The target, Cmr5, a bacterial protein associated with the type III-B CRISPR/RAMP module: MSPESRKAVARKAAIRRWTRVRFGAAGFGVLRLPGGEAIDAGLAALAGGEETIESLLVSLAAPRLKREGVPIPRELFPNANSRLYRLLGRTSGDMAHARYLAWLRQATSFADACASARLTRGKNA
The starting binder, a 65-residue minibinder: MTREELIREAKNMSVRELFSEMSEYFPKDELADVLFDVLARGDINPSLEDMEKFDELFEEYLEEN

Predicted structure:
């Protein structure tokens, strides 16, 4: 087994442990849900106080994510919608609006997947 | 007016009209979620100034929740 394969396996295991700890939910495979990588990165950046596309996205989508049981920190970036739009304008020029919409759809897709999983669990109760 | 109808018509509204319609047809505790759907799906092209006004609604919801 190559060193690269061992690192990939260890990284994957650490991500799985981290998502279990962060979301508090053994039933969520957050990185397997649509948009899960974006939400995971955003929560990690928030924990470090880093302003990134993903941490601004999570700050903006926090009301929706909280409703789905995502453990959202209390300290979020203020004015996240306009800050995200400005950040994408600086980095993407004419594509800024299209990228903004694509990022919002990541959060929407993730929230919808969470809601679908919760409904299925409720039916089995 | 349903949420889907609002999303479809949002491109034909000013920001003021959009907030007025949202407040008329949806409860206060849903407004941030409705606005998020409009932003994601409404085919609107708001100015940066409009985006700042949207920030105010999101901040109000976060403060209350």
């Amino acid at each position: 087994m190559s060193p690269e394969s061992r690192k990939a396996v260890a990284r994957k295991a650490a991500i799985r442990r981290w998502t279990r700890v962060r979301f508090g939910a053994a039933g969520f495979g957050v990185l397997r849900l649509p948009g899960g990588e974006a939400i995971d990165a955003g929560l990690a950046a928030l924990a470090g106080g880093e302003e990134t596309i993903e941490s601004l996205l999570v700050s903006l989508a926090a009301p929706r994510l909280k409703r789905e049981g995502v453990p959202i920190p209390r300290e979020l970036f203020p004015n996240a919608n306009s800050r995200l739009y400005r950040l994408l304008g600086r980095t993407s020029g004419d594509m800024a609006h299209a990228r903004y919409l694509a990022w919002l759809r990541q959060a929407t897709s993730f929230a919808d997947a969470c809601a679908s999983a919760r409904l299925t669990r409720g039916k089995n109760a | 007016m349903t949420r889907e109808e609002l999303i479809r018509e949002a491109k034909n509204m000013s920001v003021r009209e959009l907030f007025s319609e949202m407040s008329e047809y949806f409860p206060k505790d849903e407004l941030a979620d409705v606005l998020f759907d409009v932003l994601a799906r409404g085919d609107i092209n708001p100015s940066l100034e409009d985006m700042e006004k949207f920030d105010e609604l999101f901040e109000e919801y976060l403060e209350e929740n």

Cmr5 is a small helical protein, and the site lies mostly on its helices. One part is greasy, built from L60, A61, P63, L101, L104 and A107. Beside it stand the positively charged R64 and R67, with R86 further along. The rest is mixed: polar N79, N81 and S82, and the aromatic rings of Y85 and Y100, with H97 nearby. The binder meets this surface with its third and fourth helices and the loop between them. On helix 3 of the starting design, D33 and D37 formed salt bridges with the target's R64 and R67, while F36 packed against L60, A61 and L104. On helix 4, E52 paired with R86, M51 sat among S82, Y85 and Y100, and D55 hydrogen-bonded around N81 and S82. Nothing described here was made or tested in a laboratory: the structures and the binding outcomes alike are computed predictions.

The first candidate carried a single change on helix 3, L39A. What followed for predicted binding was a large impairment, so the starting design remained the current lead. L39 had only loose contact with the target's N81, Y100, L101 and L104, yet with alanine there the model could no longer place the binder with confidence. Alanine keeps the greasy character but loses most of the bulk, so the likely reason is that a small side chain left this part of the interface underfilled.

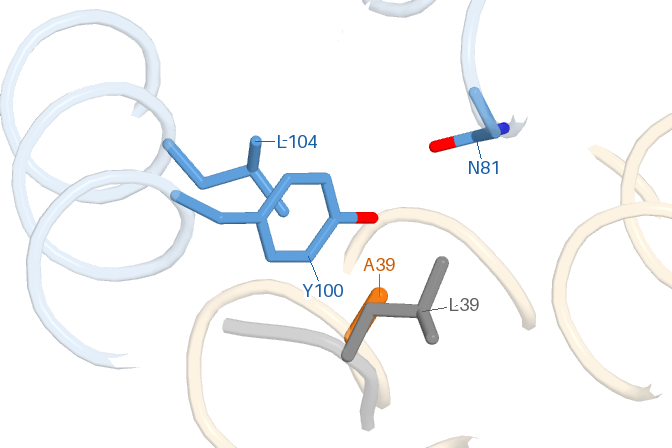
Close-up of L39A, with the old side chain in gray, the new one in orange and the target's N81, Y100 and L104 in blue. These views use one predicted model apiece and draw its polar contacts as dashes; only those that persist from model to model count as bonds in the text.

The second candidate combined three changes: F36Y on helix 3, and L48F and E59A on helix 4. Against the target, this form was predicted to perform far worse than the current lead, which stayed in place. F36 had packed against L60, A61 and L104, L48 against R86, and E59 against P78, with its side chain also hydrogen-bonded to the backbone of N79. None of these contacts could be read reliably in the new model. Tyrosine's added hydroxyl may have suited the greasy pocket poorly, but the three changes came together and the blame cannot be divided.

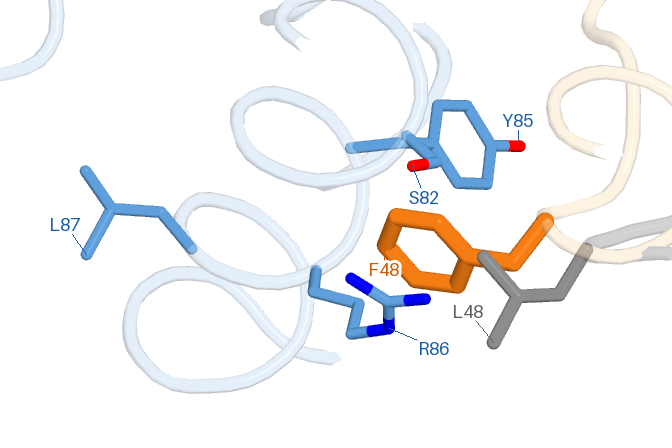
Close-up of L48F, the variant laid onto the earlier design's pose, with the target's S82, Y85, R86 and L87.

The third candidate made one change on helix 4, E52L. Under this variant, interaction with the target was predicted to be strongly disfavoured, and the lead did not change. E52 had formed a salt bridge with the target's R86, and the model of the leucine version settled on no dependable arrangement. Leucine is similar in size but carries no charge, so the probable cost was an arginine left without its partner.

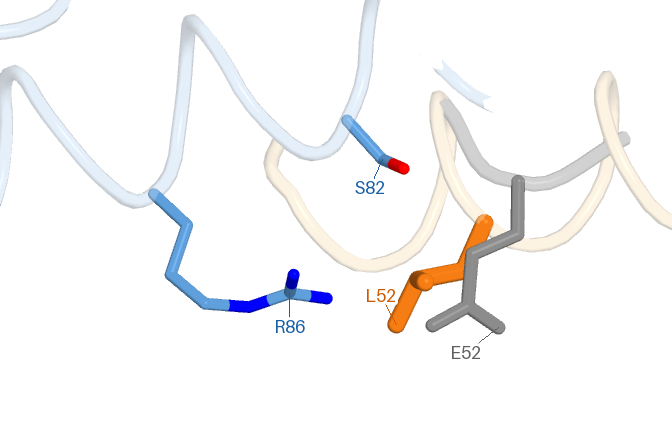
Close-up of E52L, with the target's S82 and R86.

The fourth candidate brought together D33A on helix 3, N45Q in the loop and M51W on helix 4. What followed for binding was a predicted impairment, plain rather than large, and the current lead was kept. D33 had bridged to R64 and R67, N45 had sat loosely by Y85 and H97, and M51 had packed against S82, Y85 and Y100. No trustworthy pose emerged for the triple variant. Removing the negative charge of D33 from beside two arginines is one plausible cause, and the bulk of tryptophan is another; nothing here separates them.

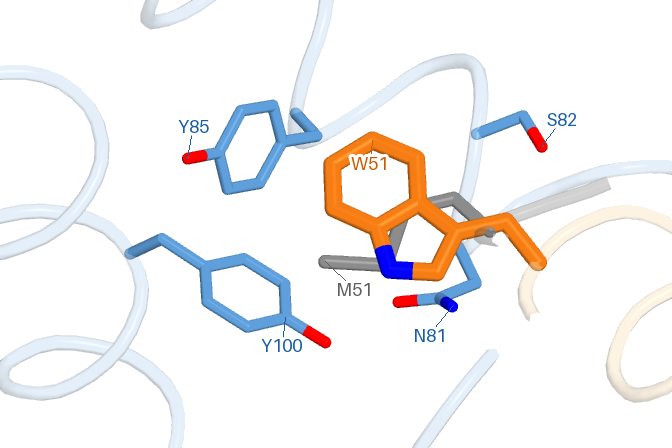
Close-up of M51W, with the target's N81, S82, Y85 and Y100.

The fifth candidate carried A40P on helix 3 with E59L and Y61F on helix 4. Against the target, it was predicted to perform far worse than the current lead, which was retained. A40 had packed against L104, E59 had touched P78 and hydrogen-bonded to the backbone of N79, and Y61 had rested on P63. The model gave no reliable position for any of the replacements. Proline commonly disrupts a helix, and A40 lies within one that carries much of the interface, so it is a reasonable suspect, though the other two changes may have contributed.

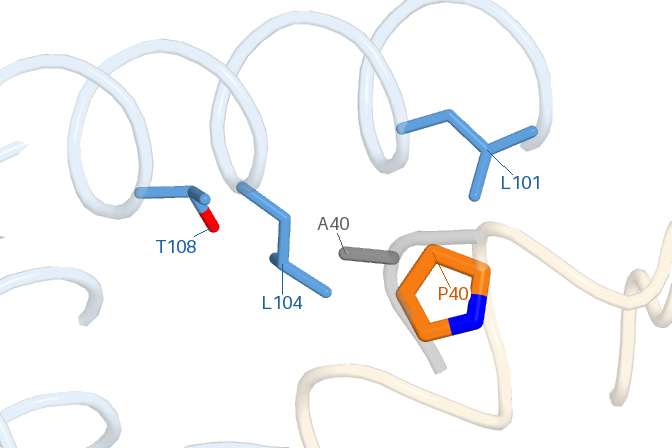
Close-up of A40P, the variant laid onto the earlier design's pose, with the target's L101, L104 and T108.

The sixth candidate joined D33G on helix 3, I44L in the loop and N65F at the end of the chain. Under this variant, interaction with the target was predicted to be essentially unaffected, and the lead was not replaced. G33 lost the salt bridges to R64 and R67, keeping only loose contact with P63 and R64. L44 preserved the backbone hydrogen bond to H97 that I44 had made. F65, where asparagine had merely neared K66, now packed against A62, P63, K66, I72 and L76. F36 gained contact with R64 and A107, while L48, M51 and Y61 each lost a contact. The new greasy contact may have offset the lost charge pairing, though the combined result cannot prove it.

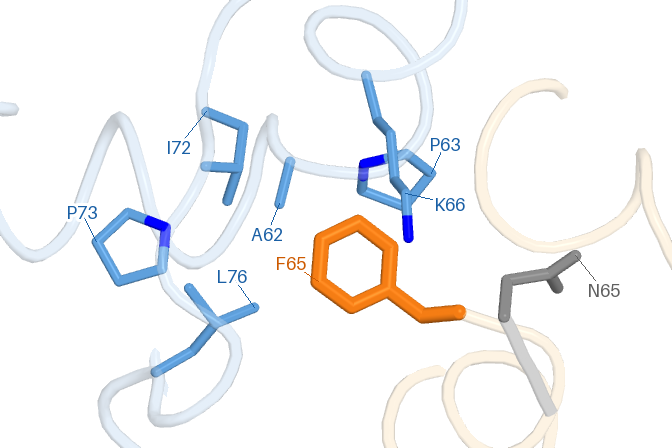
Close-up of N65F, with the target's A62, P63, K66, I72, P73 and L76.

The seventh candidate made one change on helix 4, F54L. What followed for binding was a predicted enhancement, and this design became the current lead. F54 had only come near the target's N81, and L54 made no steady contact at all. The differences lay elsewhere: F36 now also packed against R64, L39 packed against N81, and the backbone of P46 hydrogen-bonded to Y85, while F58 lost L60 and N81 and Y61 lost P63. The smaller side chain may have let the binder settle slightly differently, but the contacts do not settle the matter.

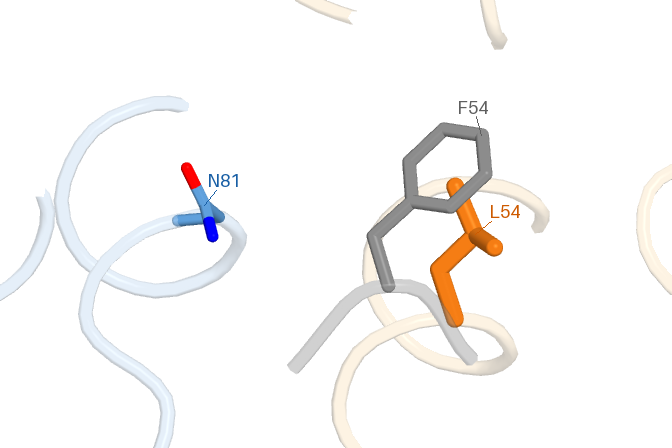
Close-up of F54L, with the target's N81.

The eighth candidate, built on that new lead, carried F36T on helix 3. Against the target, this form was predicted to perform far worse than the current lead, which stood. F36 had packed against L60, A61, R64, L104 and A107, the broadest greasy contact in the interface. With threonine the model found no pose it could support. Threonine is smaller and partly polar, and so probably could not fill the space that the aromatic ring had occupied.

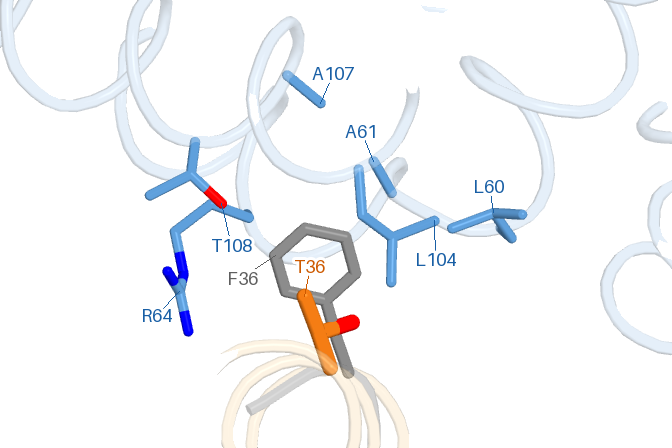
Close-up of F36T, the variant laid onto the earlier design's pose, with the target's L60, A61, R64, L104, A107 and T108.

The ninth candidate changed D33 on the same helix, as D33T. Under this variant, interaction with the target was predicted to be strongly disfavoured, and the lead held. D33 had formed salt bridges with R64 and R67; T33 stayed near both arginines and P63 but touched them only lightly. The neighbouring D37 lost its own salt bridge with R64, and F36 lost its contact with that arginine. Threonine has no charge to offer an arginine, which is the likeliest source of the loss.

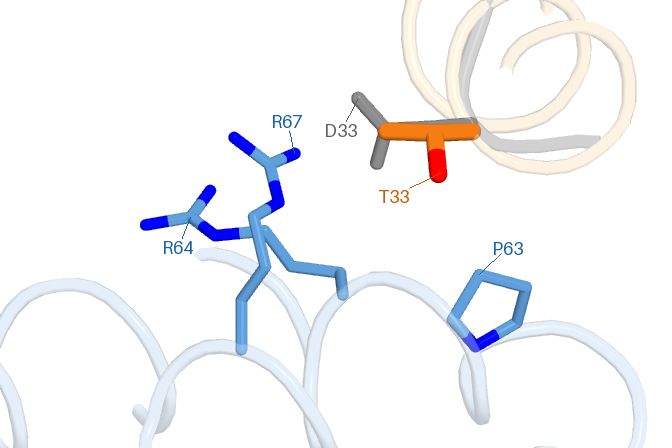
Close-up of D33T, with the target's P63, R64 and R67.

The tenth candidate carried D37H, one turn further along helix 3. What followed for binding was a large predicted impairment, leaving the current lead in place. D37 had formed a salt bridge with the target's R64, and the histidine version had no pose worth trusting. Histidine is neutral or positively charged, never negative, so it presumably could not balance the arginine as aspartate had.

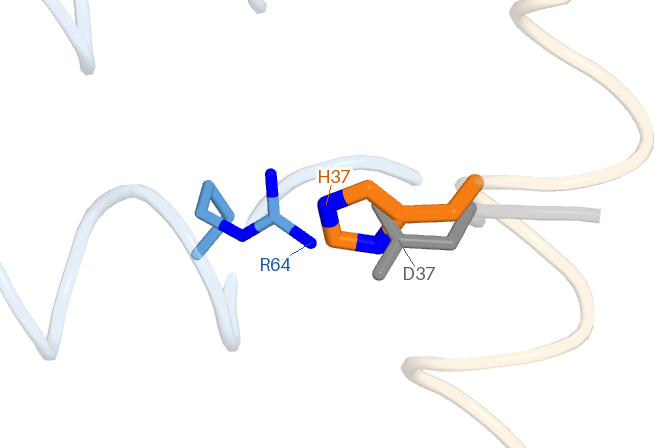
Close-up of D37H, the variant laid onto the earlier design's pose, with the target's R64.

The eleventh candidate made one change on helix 4, D55Y. Against the target, it was predicted to perform far worse than the current lead, which was kept. The side chain of D55 had hydrogen-bonded to S82, including its backbone, and had packed against N79. The tyrosine model left the binder's placement uncertain. Tyrosine can hydrogen-bond too, but it is much larger, so it probably did not fit where the compact aspartate had been.

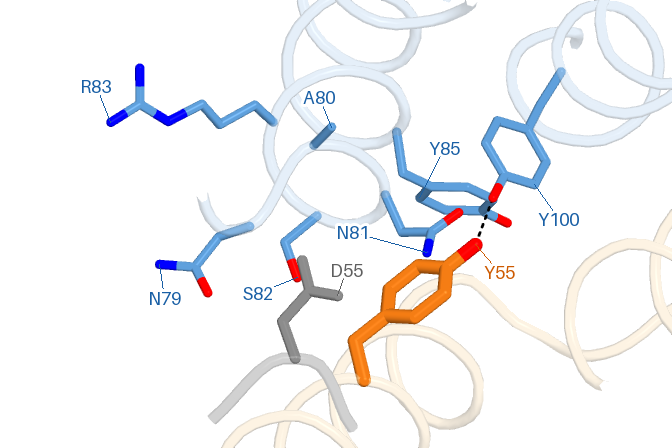
Close-up of D55Y, with the target's N79, A80, N81, S82, R83, Y85 and Y100.

The twelfth candidate returned to position 52 with E52A. Under this variant, interaction with the target was predicted to be disfavoured, by a plain margin, and the lead stayed as it was. E52 had packed against S82 and bridged to R86; A52 only grazed S82 and had nothing for the arginine. L39 also lost its contact with N81. As with the earlier leucine, the missing negative charge is the simplest explanation.

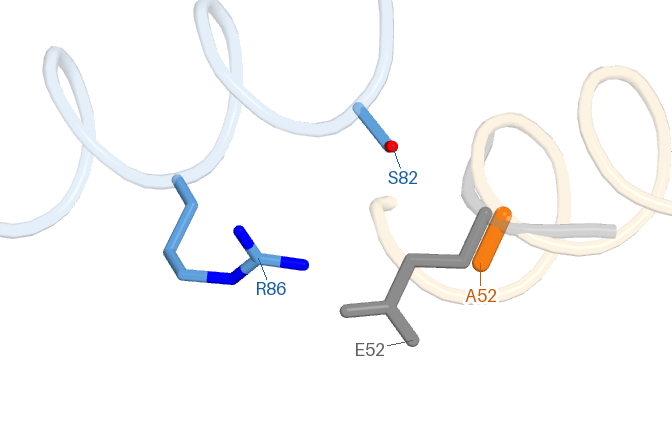
Close-up of E52A, with the target's S82 and R86.

The thirteenth candidate altered three acidic residues together: D33N and D37E on helix 3, and E52H on helix 4. What followed for binding was a large predicted impairment, and the current lead remained. These residues had supplied the salt bridges to R64, R67 and R86, and the new model gave no confident account of any of them. D37E preserved its charge, whereas D33N and E52H gave theirs up, so weaker pairing with the arginines probably mattered, though no share can be assigned to any one change.

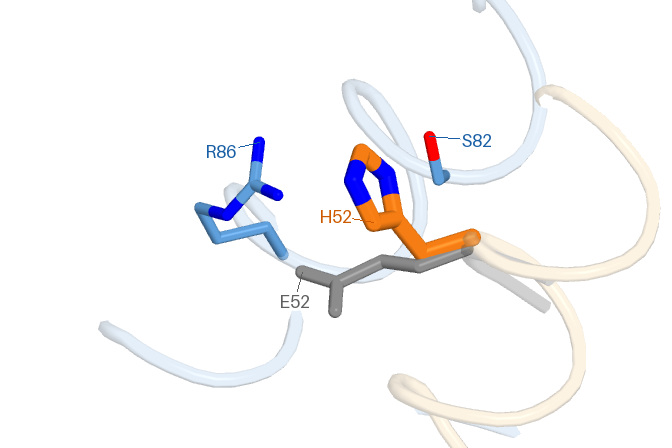
Close-up of E52H, the variant laid onto the earlier design's pose, with the target's S82 and R86.

The fourteenth candidate combined A32I and L35R on helix 3 with I44W in the loop. Against the target, this form was predicted to perform better than the current lead, and it took over that place. A32 had only neared P63, while I32 packed against it. R35, like L35 before it, lay loosely by N81. W44 sat near H97 without the backbone hydrogen bond that I44 had made, and P46 gained packing against Y85. Isoleucine's larger greasy surface against P63 may have helped, but the three changes were not tested apart.

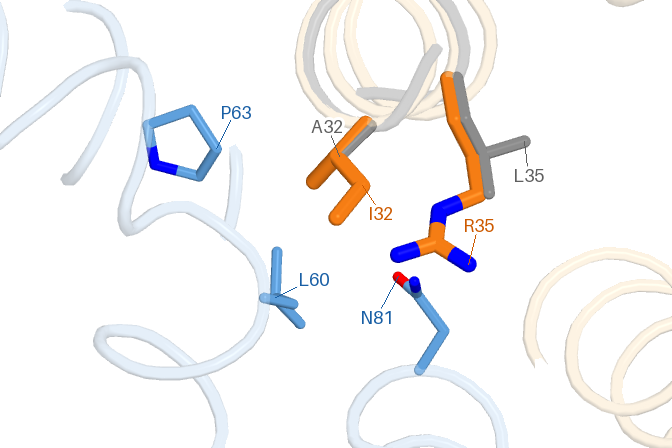
Close-up of A32I and L35R, with the target's L60, P63 and N81.

The fifteenth candidate, built on that design, carried D33A, D37E and L39N, all on helix 3. Under this variant, interaction with the target was predicted to be strongly disfavoured, and the lead was unchanged. The binder shifted in its modelled pose. A33 and E37 made no steady contact where the two aspartates had bridged to the arginines, and N39 exchanged packing against N81 for a hydrogen bond to it. That one polar contact probably could not make up for the lost salt bridges, though the separate effects remain unknown.

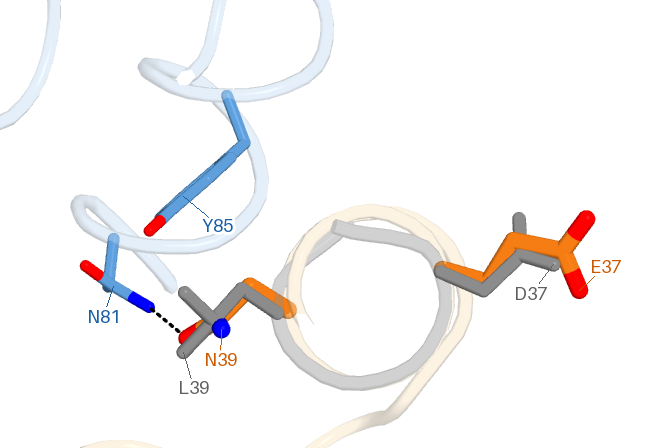
Close-up of L39N and D37E, the old binder laid onto the new pose, with the target's N81 and Y85.

The sixteenth candidate made one change on helix 4, F58V. What followed for binding was a predicted enhancement, and the design became the current lead. Neither F58 nor V58 had steady contact with the target. Elsewhere, the side chain of D55 gained a hydrogen bond to the backbone of N81, while P46 lost its packing against Y85. The extra hydrogen bond may account for part of the gain, but how a change at position 58 brought it about is not clear from the contacts.

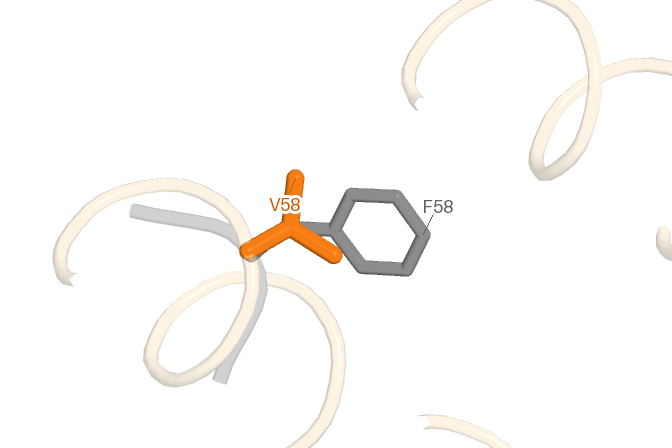
Close-up of F58V, where no target residue lies close enough to be drawn.

The seventeenth candidate changed the loop, with P46F. Against the target, it was predicted to perform on a par with the current lead, which was not replaced. The backbone of P46 had hydrogen-bonded to Y85; F46 only skimmed that residue. N45 lost its packing against H97, but W44 now packed against H97, Y100 and L101. These new aromatic contacts may have balanced what the loop gave up.

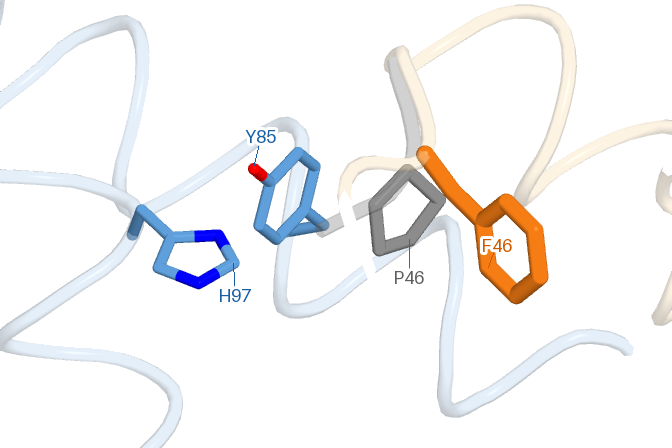
Close-up of P46F, with the target's Y85 and H97.

The eighteenth candidate carried L39R on helix 3. Under this variant, interaction with the target was predicted to be strongly disfavoured, and the lead remained. L39 had packed against N81; R39 packed against Y100 instead, and D55 lost its packing against S82. Arginine is longer and charged, so it was probably a poor substitute for a compact, greasy side chain at this spot.

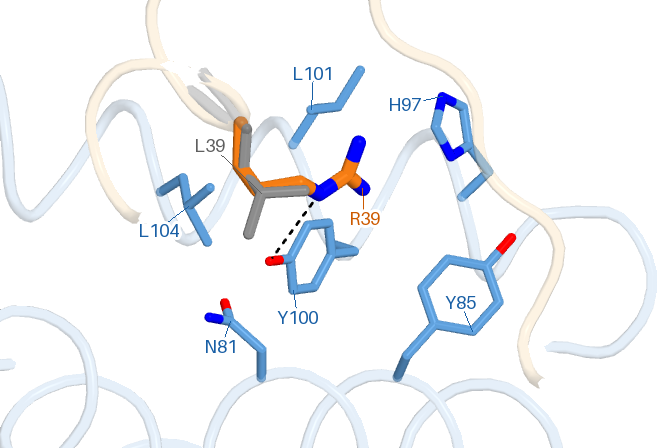
Close-up of L39R, with the target's N81, Y85, H97, Y100, L101 and L104.

The nineteenth candidate made one change on helix 4, K53E. What followed for binding was no net effect, as predicted, and the current lead was kept. Neither K53 nor E53 made steady contact with the target. Even a full reversal of charge seems to have mattered little there, presumably because the side chain lies away from the interface.

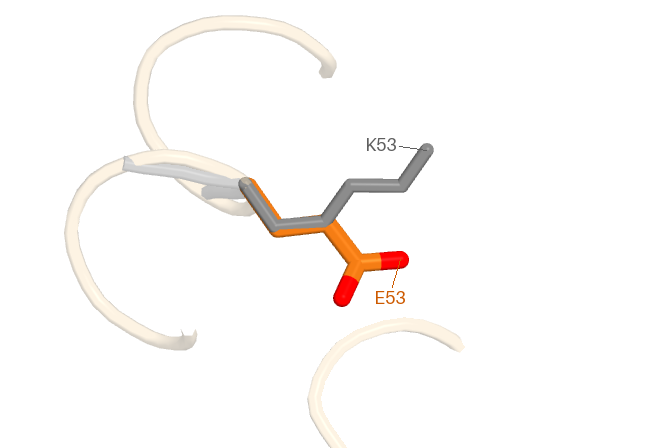
Close-up of K53E, where no target residue lies close enough to be drawn.

The best design overall was therefore the one reached with F58V, which differs from the start by A32I, L35R, I44W, F54L and F58V: MTREELIREAKNMSVRELFSEMSEYFPKDELIDVRFDVLARGDWNPSLEDMEKLDELVEEYLEEN

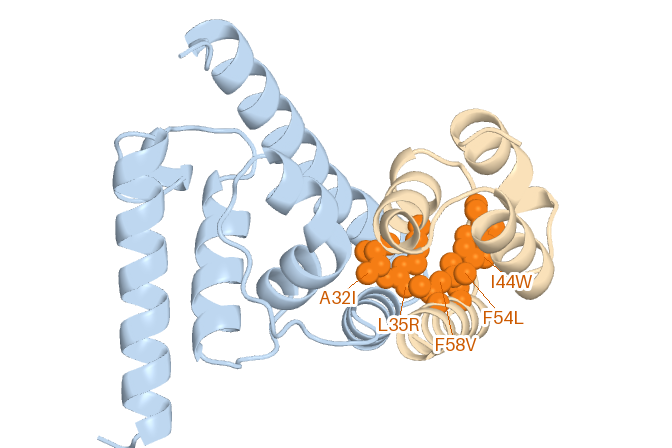
The whole final complex, with the target in pale blue, the binder in pale orange and the side chains that differ from the start as orange spheres.

This design was predicted to bind far better than the starting one, and its interface was modelled with confidence. It kept the original acidic residues and the central phenylalanine.

What the predictions favor against this target is, first, negative charge facing its arginines. D33 serves R64 and R67, D37 serves R64, and E52 serves R86. Threonine at 33, histidine at 37, and alanine or leucine at 52 were each predicted to weaken binding when tried alone. Two doubts remain: glycine at 33 was tolerated alongside two other changes, and glutamate at 37 appeared only in combinations that fared badly.

Second, the greasy patch calls for a large, fully greasy side chain at position 36, where phenylalanine reaches L60, A61, L104 and A107; threonine was predicted to be far worse, and tyrosine failed only in company. Position 39 favors leucine, since alanine and arginine each did badly alone. Isoleucine at 32, against P63, belonged to a favored combination. Proline at 40 is best avoided in the middle of the helix, although it too was tried only with other changes.

Third, the polar stretch around N81 and S82 suits a short, acidic side chain at position 55, and tyrosine there was predicted to be far worse. M51 packs nearby, and its replacement by tryptophan was tested only within a losing group.

Finally, positions with little or no direct contact can still matter. Smaller greasy residues at 54 and 58 were each predicted to improve binding, while charge reversal at 53 made no difference. In short, the predictions favor keeping the acidic residues opposite the arginines and the greasy residues at 36 and 39, and looking for gains around them.